Engineer: The target is the 5'-nucleotidase SurE from Natronomonas pharaonis: MDVLLTNDDGIDAVGIRALYDALAEVADVTAVAPADDQSAVGRQLSRTVELHDHELGYAVEGTPADCVIAGLGALDLDPDIVVAGCNEGANLGEYVLGRSGTVSAAVEAAFFGVPAIAASVYFPAGDVTIEEFDPDKTDFAEASRAVRYLVDNAIGAGVFDAADYLNVNAPLPPETGHAPMEITEPSHVYEMDGERDGETVRIQDHIWERMAEGTIPDPPGTDRRAVVEGRVSVSPLTAPHPTTGHEGLAGLAEKYQ

The starting binder is a nanobody, numbered sequentially rather than by an antibody scheme: EVQLVESGGGLVQPGGSLRLSCAASGRTVNVYAKGWYRQAPGKGRELVAGIYSSSRYKGYADSVKGRFTISRDNAKNTLYLQMNSLRPEDTAVYYCAFSSRQWYGFNEAAFDYWGQGTLVTVSS

Co-folded model of the target and the binder:
């Protein structure tokens, strides 16, 4: 089993090290990952990137998508699967999928025809009283366990006959034992808003207030509900956008001059 | 079911120190977050400090930052609050609380197990 490992937090981030160490127990792992943090860049591409040797593989002066393209297209890596992660922060909800560099790397691998897993940890630590975000490898234990399990078993089970990639969101470790796994779909809940104040607009997502109050509307079977309730969320997804048919649109096309 | 009992409260002079303890007992479900809250006379209950059960993340109210330290001893199933440089405005009933879910932050509405409270009085 050969794994190409990437992320959006950078090749020196603790999350990719945690995944590297866990996956190295069952696979040959090569990291091709950004030299610097690339959070929230989506699927941005560069025309030219520079490669640098790194103890885990290669550091790239580029985006997560650039790393996947370089690894699959130029470095003669022939991985059985691409893993992007582990992200320091969850990627929950349908509307987030297009914003995430972690998810975007998995989507890029899927367009290459390679099975992919995007993996993230939900850090419930966004309270204004927390001074520093400083995760260590133990924070990634549930994600690392789940991803190792999926890398070892999912291809043989035929998972990637239907899914192009898996989006995995894991909780922090429970006090005892480990989190169970749930197959989910991304939540359709959308609470983004804008509030004007003179010449500025404050962009905000009210879902965080609901997550703080324990009042999320997300139903059972969704990624956000699963993770908040202490389960590893695994969403099997396709990379291509589906289309829908409509007789009205077809009729408009027939009348178009 | 989780039962929480606070101890270590009492009367202390300004500038003094106290250490509060919260002993947990009973059959536990997974506990993800633990916190200390306080309620001064005539005021609402407010967060003092929070900690996650299996990570090193801690959060403090601005009013106690640098003076108070939250910690846990998993072997003794105990949560602690070390309170130093105490001030008269720290006078309150102090409660410990546990959450069985991973809600965002340490909002009191997200906590489902509560202790009975222990009184801390800071006065000359």
């Amino acid at each position: 089993m050969d794994v190409l490992l990437t992320n959006d937090d950078g090749i020196d981030a603790v999350g990719i090290r945690a995944l590297y160490d866990a996956l190295a127990e069952v696979a040959d792992v090569t990291a091709v990952a950004p030299a610097d943090d690339q959070s929230a860049v989506g699927r941005q591409l560069s025309r030219t990137v520079e490669l640098h040797d790194h103890e885990l593989g290669y550091a790239v002066e580029g985006t997560p998508a650039d790393c996947v393209i370089a690894g699959l297209g130029a470095l003669d890596l022939d991985p059985d699967i691409v893993v992007a992660g582990c992200n320091e922060g969850a990627n929950l909800g349908e509307y987030v999928l297009g914003r995430s560099g972690t998810v975007s790397a998995a989507v890029e691998a899927a367009f290459f025809g390679v099975p992919a897993i995007a993996a993230s940890v939900y850090f419930p630590a966004g309270d204004v009283t927390i001074e520093e975000f400083d995760p260590d490898k133990t924070d990634f234990a549930e994600a690392s366990r789940a991803v190792r399990y999926l890398v070892d078993n999912a291809i043989g089970a035929g998972v990637f006959d239907a899914a192009d990639y898996l989006n995995v969101n894991a909780p922090l470790p429970p006090e005892t034992g480990h989190a169970p796994m749930e197959i989910t779909e991304p939540s359709h809940v959308y609470e983004m808003d804008g509030e004007r104040d003179g010449e500025t607009v404050r962009i905000q997502d009210h879902i965080w207030e609901r997550m703080a109050e324990g009042t999320i509307p997300d139903p059972p079977g969704t990624d956000r509900r699963a993770v908040v309730e202490g389960r590893v969320s695994v969403s099997p997804l396709t990379a291509p956008h589906p289309t829908t048919g409509h007789e009205g649109l077809a009729g408009l096309a027939e009348k178009y001059q | 079911e989780v039962q929480l009992v606070e101890s270590g409260g009492g009367l202390v002079q300004p500038g003094g120190s106290l250490r509060l303890s919260c002993a947990a007992s009973g059959r536990t479900v997974n506990v993800y977050a633990k916190g200390w809250y306080r309620q001064a006379p005539g005021k609402g209950r407010e967060l003092v400090a929070g900690i996650y059960s299996s990570s090193r993340y801690k959060g403090y109210a601005d009013s106690v930052k640098g003076r108070f330290t939250i910690s846990r001893d998993n072997a003794k199933n105990t949560l602690y609050l070390q309170m130093n440089s105490l001030r008269p405005e720290d006078t309150a009933v102090y409660y410990c609380a546990f959450s069985s879910r991973q809600w965002y932050g340490f909002n009191e509405a997200a906590f489902d197990y509560w202790g009975q409270g222990t009184l801390v009085t800071v006065s000359s």

Where do they meet?

Analyst: On an acidic surface formed by the target's loops around Y122–D136 and P171–P180, with helical residues near D139, A212 and V228. All structures and binding outcomes here are computed, not measured.

Engineer: The first step combines N30→S in CDR1, R56→S in CDR2 and G105→Y in CDR3. How does it fare?

Analyst: Predicted affinity decreases sharply. In the starting design, N30 rests on target P174, R56 bonds to target D136 and the D134 backbone, and G105 pairs backbones with target P124. The variant has no reliable pose, so blame cannot be assigned. The start remains the working design.

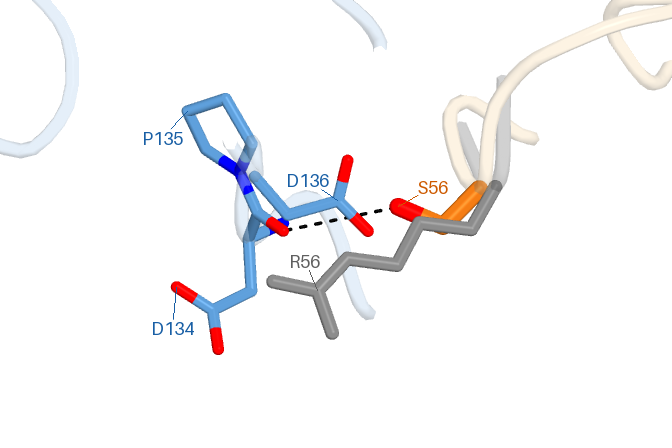
R56→S near target D134, P135 and D136, with the old side chain gray, the new one orange and target residues blue. Throughout, dashed lines are the polar contacts of just the one model drawn; the text counts only contacts that most of the models share.

Engineer: What about G59→Y in CDR2 with F106→L in CDR3?

Analyst: The pair is a far poorer predicted binder and is dropped. G59 only grazes target T129 and I130, while F106 lies against target D127 and bonds to it through its own backbone. Tyrosine might crowd the loop, or leucine cover it less well, but no dependable pose settles this.

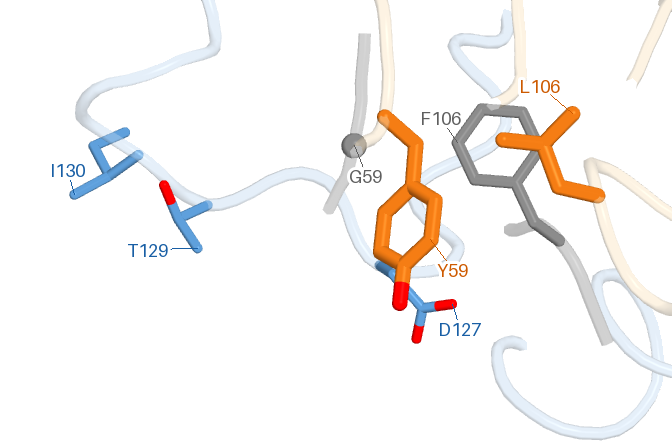
F106→L and G59→Y with target D127, T129 and I130.

Engineer: And S54→V alone, in CDR2?

Analyst: It scores below the working design and is not kept. Valine still touches target P173 but lacks serine's hydrogen bond to that backbone. Binder S55 gains a bond to target D139, while binder R101 stops packing against target E229. The lost hydroxyl plausibly matters.

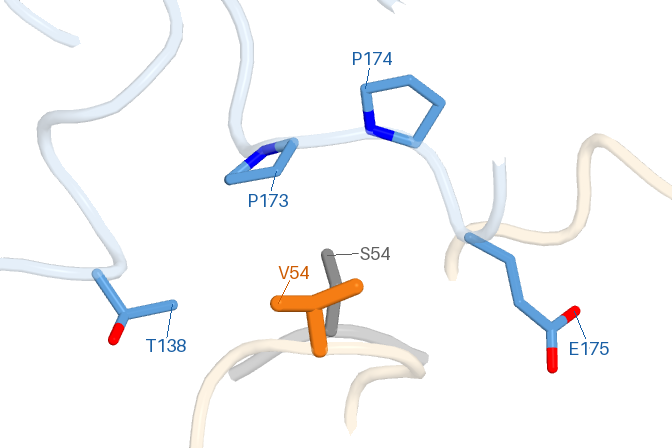
S54→V beside target T138, P173, P174 and E175.

Engineer: What does G105→K do?

Analyst: It is predicted to be severely damaging, so glycine stays. No credible pose replaces the one pairing G105 with the target P124 backbone. With tyrosine also faring badly, albeit in company, this arrangement of CDR3 may leave little room for a side chain.

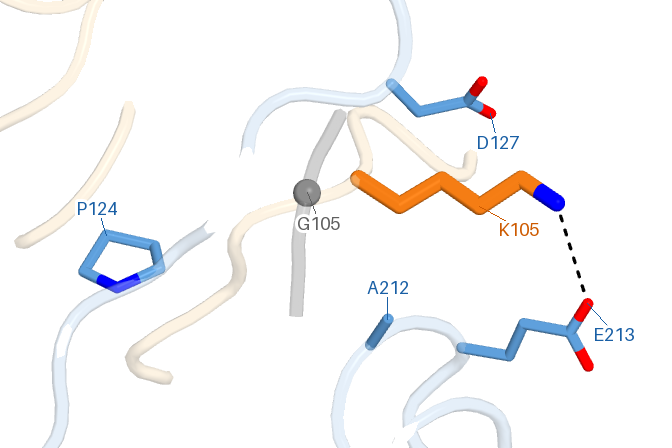
G105→K with target P124, D127, A212 and E213.

Engineer: How about N107→T, also in CDR3?

Analyst: Predicted affinity decreases, and asparagine is retained. N107 leans on target A212. Threonine does too, adding a bond to that backbone and contact with target E213, so the contacts do not explain the decline.

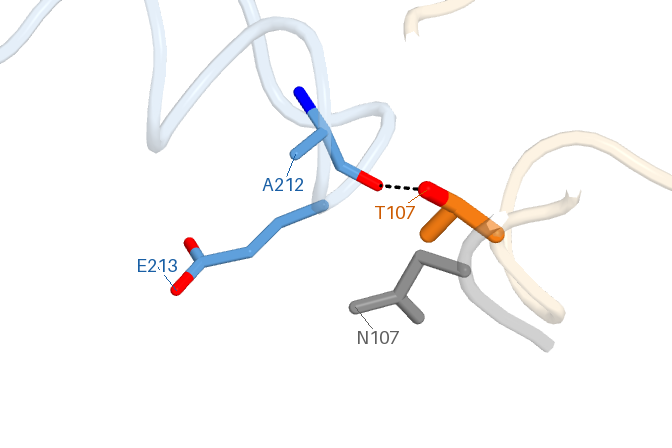
N107→T next to target A212 and E213.

Engineer: Suppose V31→I in CDR1 joins Q102→V and G105→K in CDR3?

Analyst: Together they are predicted to boost binding, and they enter the working design. I31 pairs backbones with target E175, which V31 only brushed. V102 gives up glutamine's bonds to target Y122 and L172, but nestles against Y122, P171 and V228 and keeps the V228 backbone pairing. K105 leaves target P124 to pair backbones with A212 and form salt bridges with E209 and E213. Binder Y52 also shifts from target P124 to I130.

Lysine alone scored far below the start, so its partners apparently permit an arrangement where its charge reaches the acidic helix. No single substitution can take the credit.

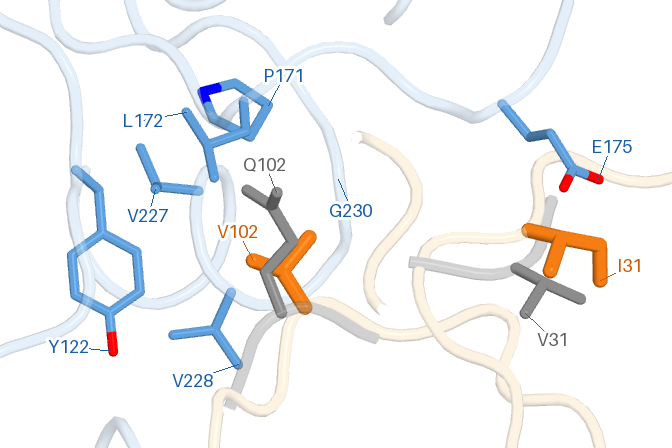
Q102→V and V31→I among target Y122, P171, L172, E175 and V228.

Engineer: What follows from K58→T in CDR2 and S100→T in CDR3?

Analyst: They are predicted to diminish binding and are set aside. K58 pairs backbones with target E131, whereas threonine merely skims T129 and I130. Position 100 goes from no stable contact to a faint one with target E229. Binder G59 gains a backbone pairing with target T129, but binder Y104 loses its hold on target Y122 and F123. The losses seem to outweigh the gain.

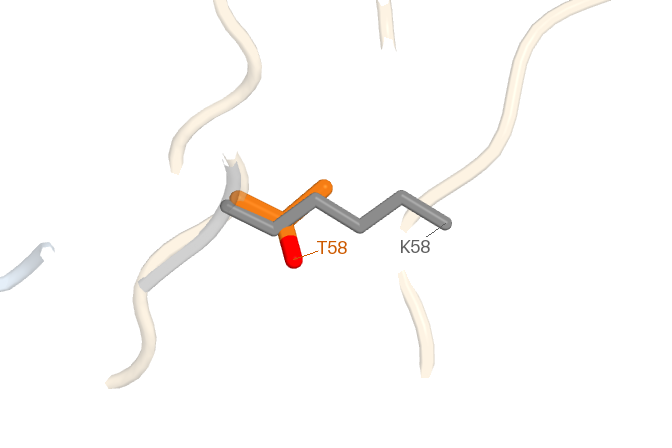
K58→T, with no target residue near enough to be drawn.

Engineer: And I31→P, K58→G and F106→L together?

Analyst: This scores far below the working design, which stands. I31 and K58 pair backbones with target E175 and E131 respectively, and F106 now rests on target I130. Proline lacks a backbone NH and glycine loosens a chain, so either could disturb those pairings, but the variant has no trustworthy pose to inspect.

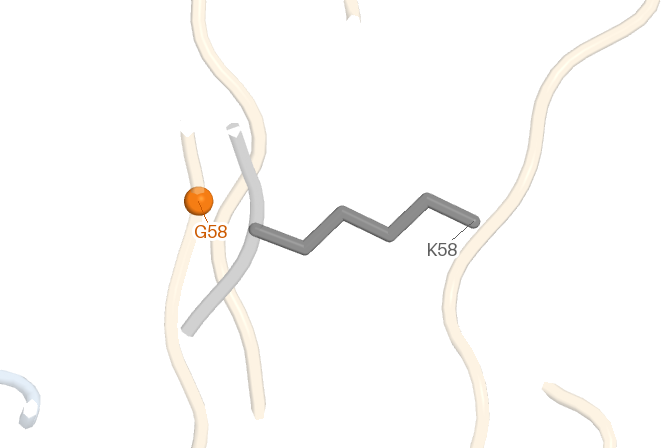
K58→G, with no target residue within drawing range.

Engineer: What happens with W103→V and Y104→W in CDR3?

Analyst: Predicted affinity increases, and both are carried forward. Position 103 largely releases target E213 and G214. W104 loses tyrosine's bond to the target Y122 backbone and its F123 contact, but keeps Y122, P124, L172 and the A212 backbone pairing, and reaches I130 and F133. The larger ring plausibly fills this hydrophobic patch better, though neither substitution appears alone.

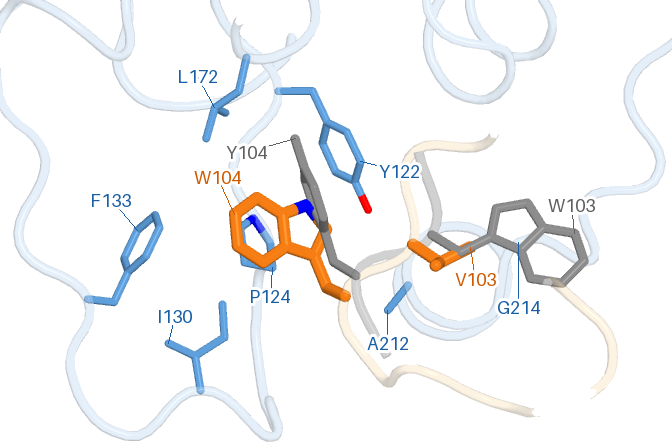
Y104→W and W103→V with target Y122, P124, I130, F133, L172, A212 and G214.

Engineer: Consider K34→E in CDR1 with S53→L and Y57→S in CDR2.

Analyst: The set is predicted to diminish binding greatly and is discarded. K34 forms a salt bridge with target E175, S53 bonds to the target P173 backbone, and Y57 covers target I130, F133 and L172 while bonding to D139. The substitutions reverse a complementary charge, remove a hydroxyl and strip away a ring. Any could explain why no convincing pose emerges.

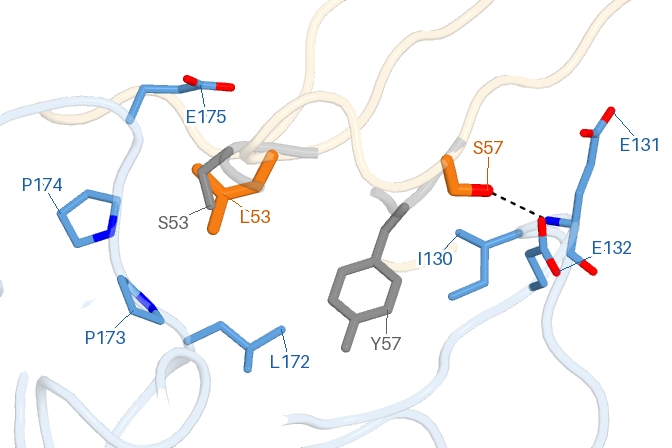
Y57→S and S53→L near target I130, E131, L172, P173 and E175.

Engineer: How do Y32→R in CDR1 and V103→T in CDR3 compare?

Analyst: They make a much poorer predicted binder, without a reliable pose, and neither is kept. Y32 lies against target P171, P173 and P174 and bonds to the G230 backbone, while V103 hardly meets the target. Aromatic rings pack well on prolines, so losing the tyrosine is the likelier cause, though that is an inference.

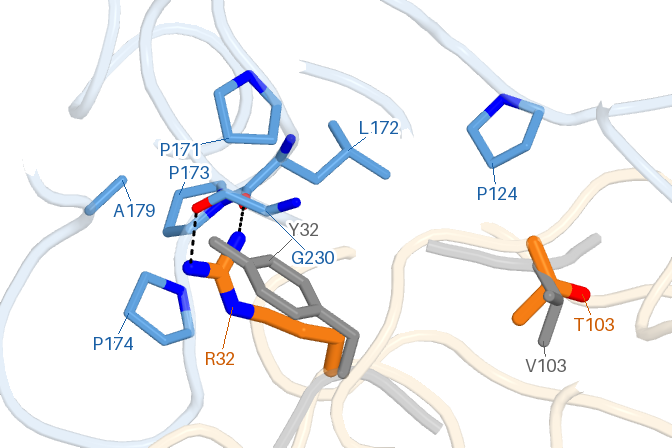
Y32→R and V103→T with target P124, P171, P173, P174 and G230.

Engineer: What about F106→M by itself?

Analyst: It is predicted to be advantageous and joins the working design. Like phenylalanine in the current pose, methionine packs against target T129, and its backbone now bonds to that residue too. Binder Y57 and Y60 gain hydrogen bonds to target D134 and E131 respectively. Binder K105 trades target E209 for D127, and binder N107 releases target E213. A flexible, unbranched chain may help the loops settle together. Leucine appears only alongside other substitutions, so its own effect is unknown.

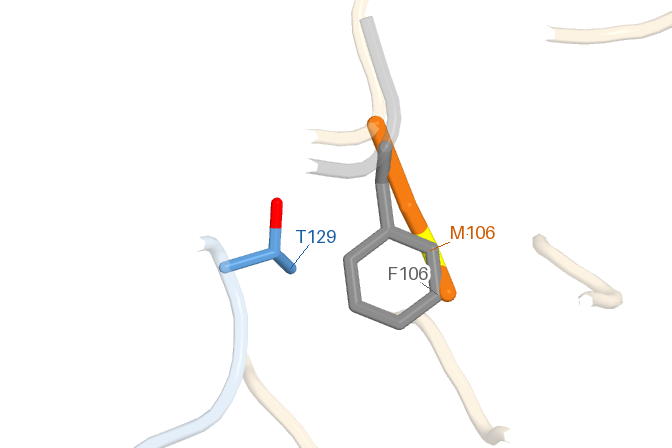
F106→M beside target T129.

Engineer: And Y32→W?

Analyst: Predicted affinity decreases, so tyrosine stays. Tryptophan covers the same target prolines but loses the bond to the G230 backbone. Binder Y52 gains a hold on target T129, yet binder I31 and Y60 lose their bonds to target E175 and E131. An aromatic ring alone seems insufficient, and tyrosine's size and hydroxyl may both count.

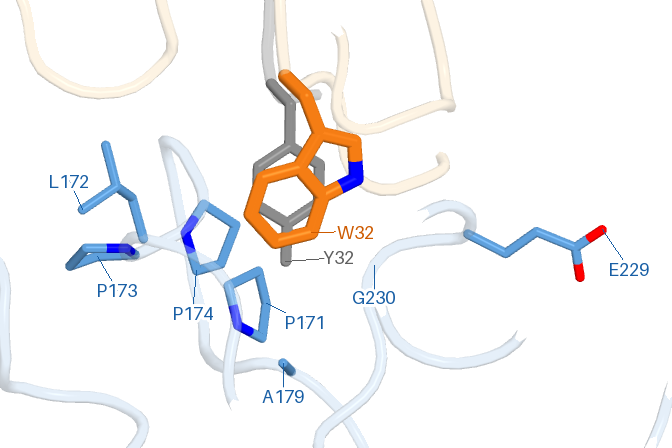
Y32→W against target P171, P173, P174 and G230.

Engineer: What does Y52→L do in CDR2?

Analyst: It is predicted to be highly damaging and is not adopted. Both residues touch target I130, and binder K105 even regains target E209. However, binder Y60 loses its bond to target E131, and binder W104 loses target V128 and its T129 backbone pairing. Tyrosine may brace the target's loop for these other contacts.

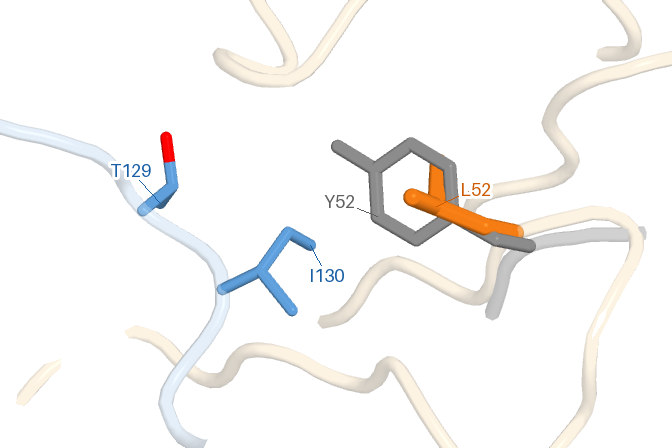
Y52→L near target T129 and I130.

Engineer: Which design is best overall?

Analyst: The one carrying V31→I, Q102→V, W103→V, Y104→W, G105→K and F106→M. It is a far better predicted binder than the start, with a confidently modelled interface: EVQLVESGGGLVQPGGSLRLSCAASGRTVNIYAKGWYRQAPGKGRELVAGIYSSSRYKGYADSVKGRFTISRDNAKNTLYLQMNSLRPEDTAVYYCAFSSRVVWKMNEAAFDYWGQGTLVTVSS

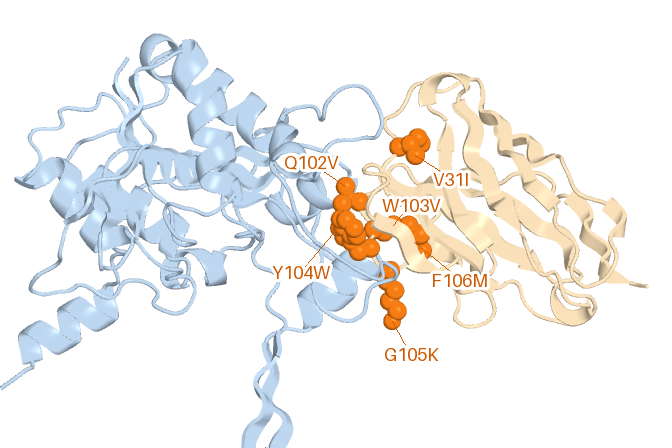
The final complex, with the target pale blue, the binder pale orange and side chains differing from the start as orange spheres.

Engineer: So what does this target want?

Analyst: The predictions favor a hydrophobic center, with binder W104 against target Y122, I130, F133 and L172, and compact V102 beside V228. They favor tyrosine at binder positions 32, 52 and 57, and flexible methionine at 106. Binder K34, R56 and K105 supply positive charge for the target's acidic residues, although K105 is favored only in combination with I31 and V102. Backbone bonds from binder positions 31, 58, 60 and 106 secure the target's loops, and small polar residues appear to suit 53 and 54.

They argue against replacing Y32 or Y52, or introducing V54 or T107. Less certainly, since these changes come in groups, they discourage removing those positive charges or putting proline or glycine where backbones pair.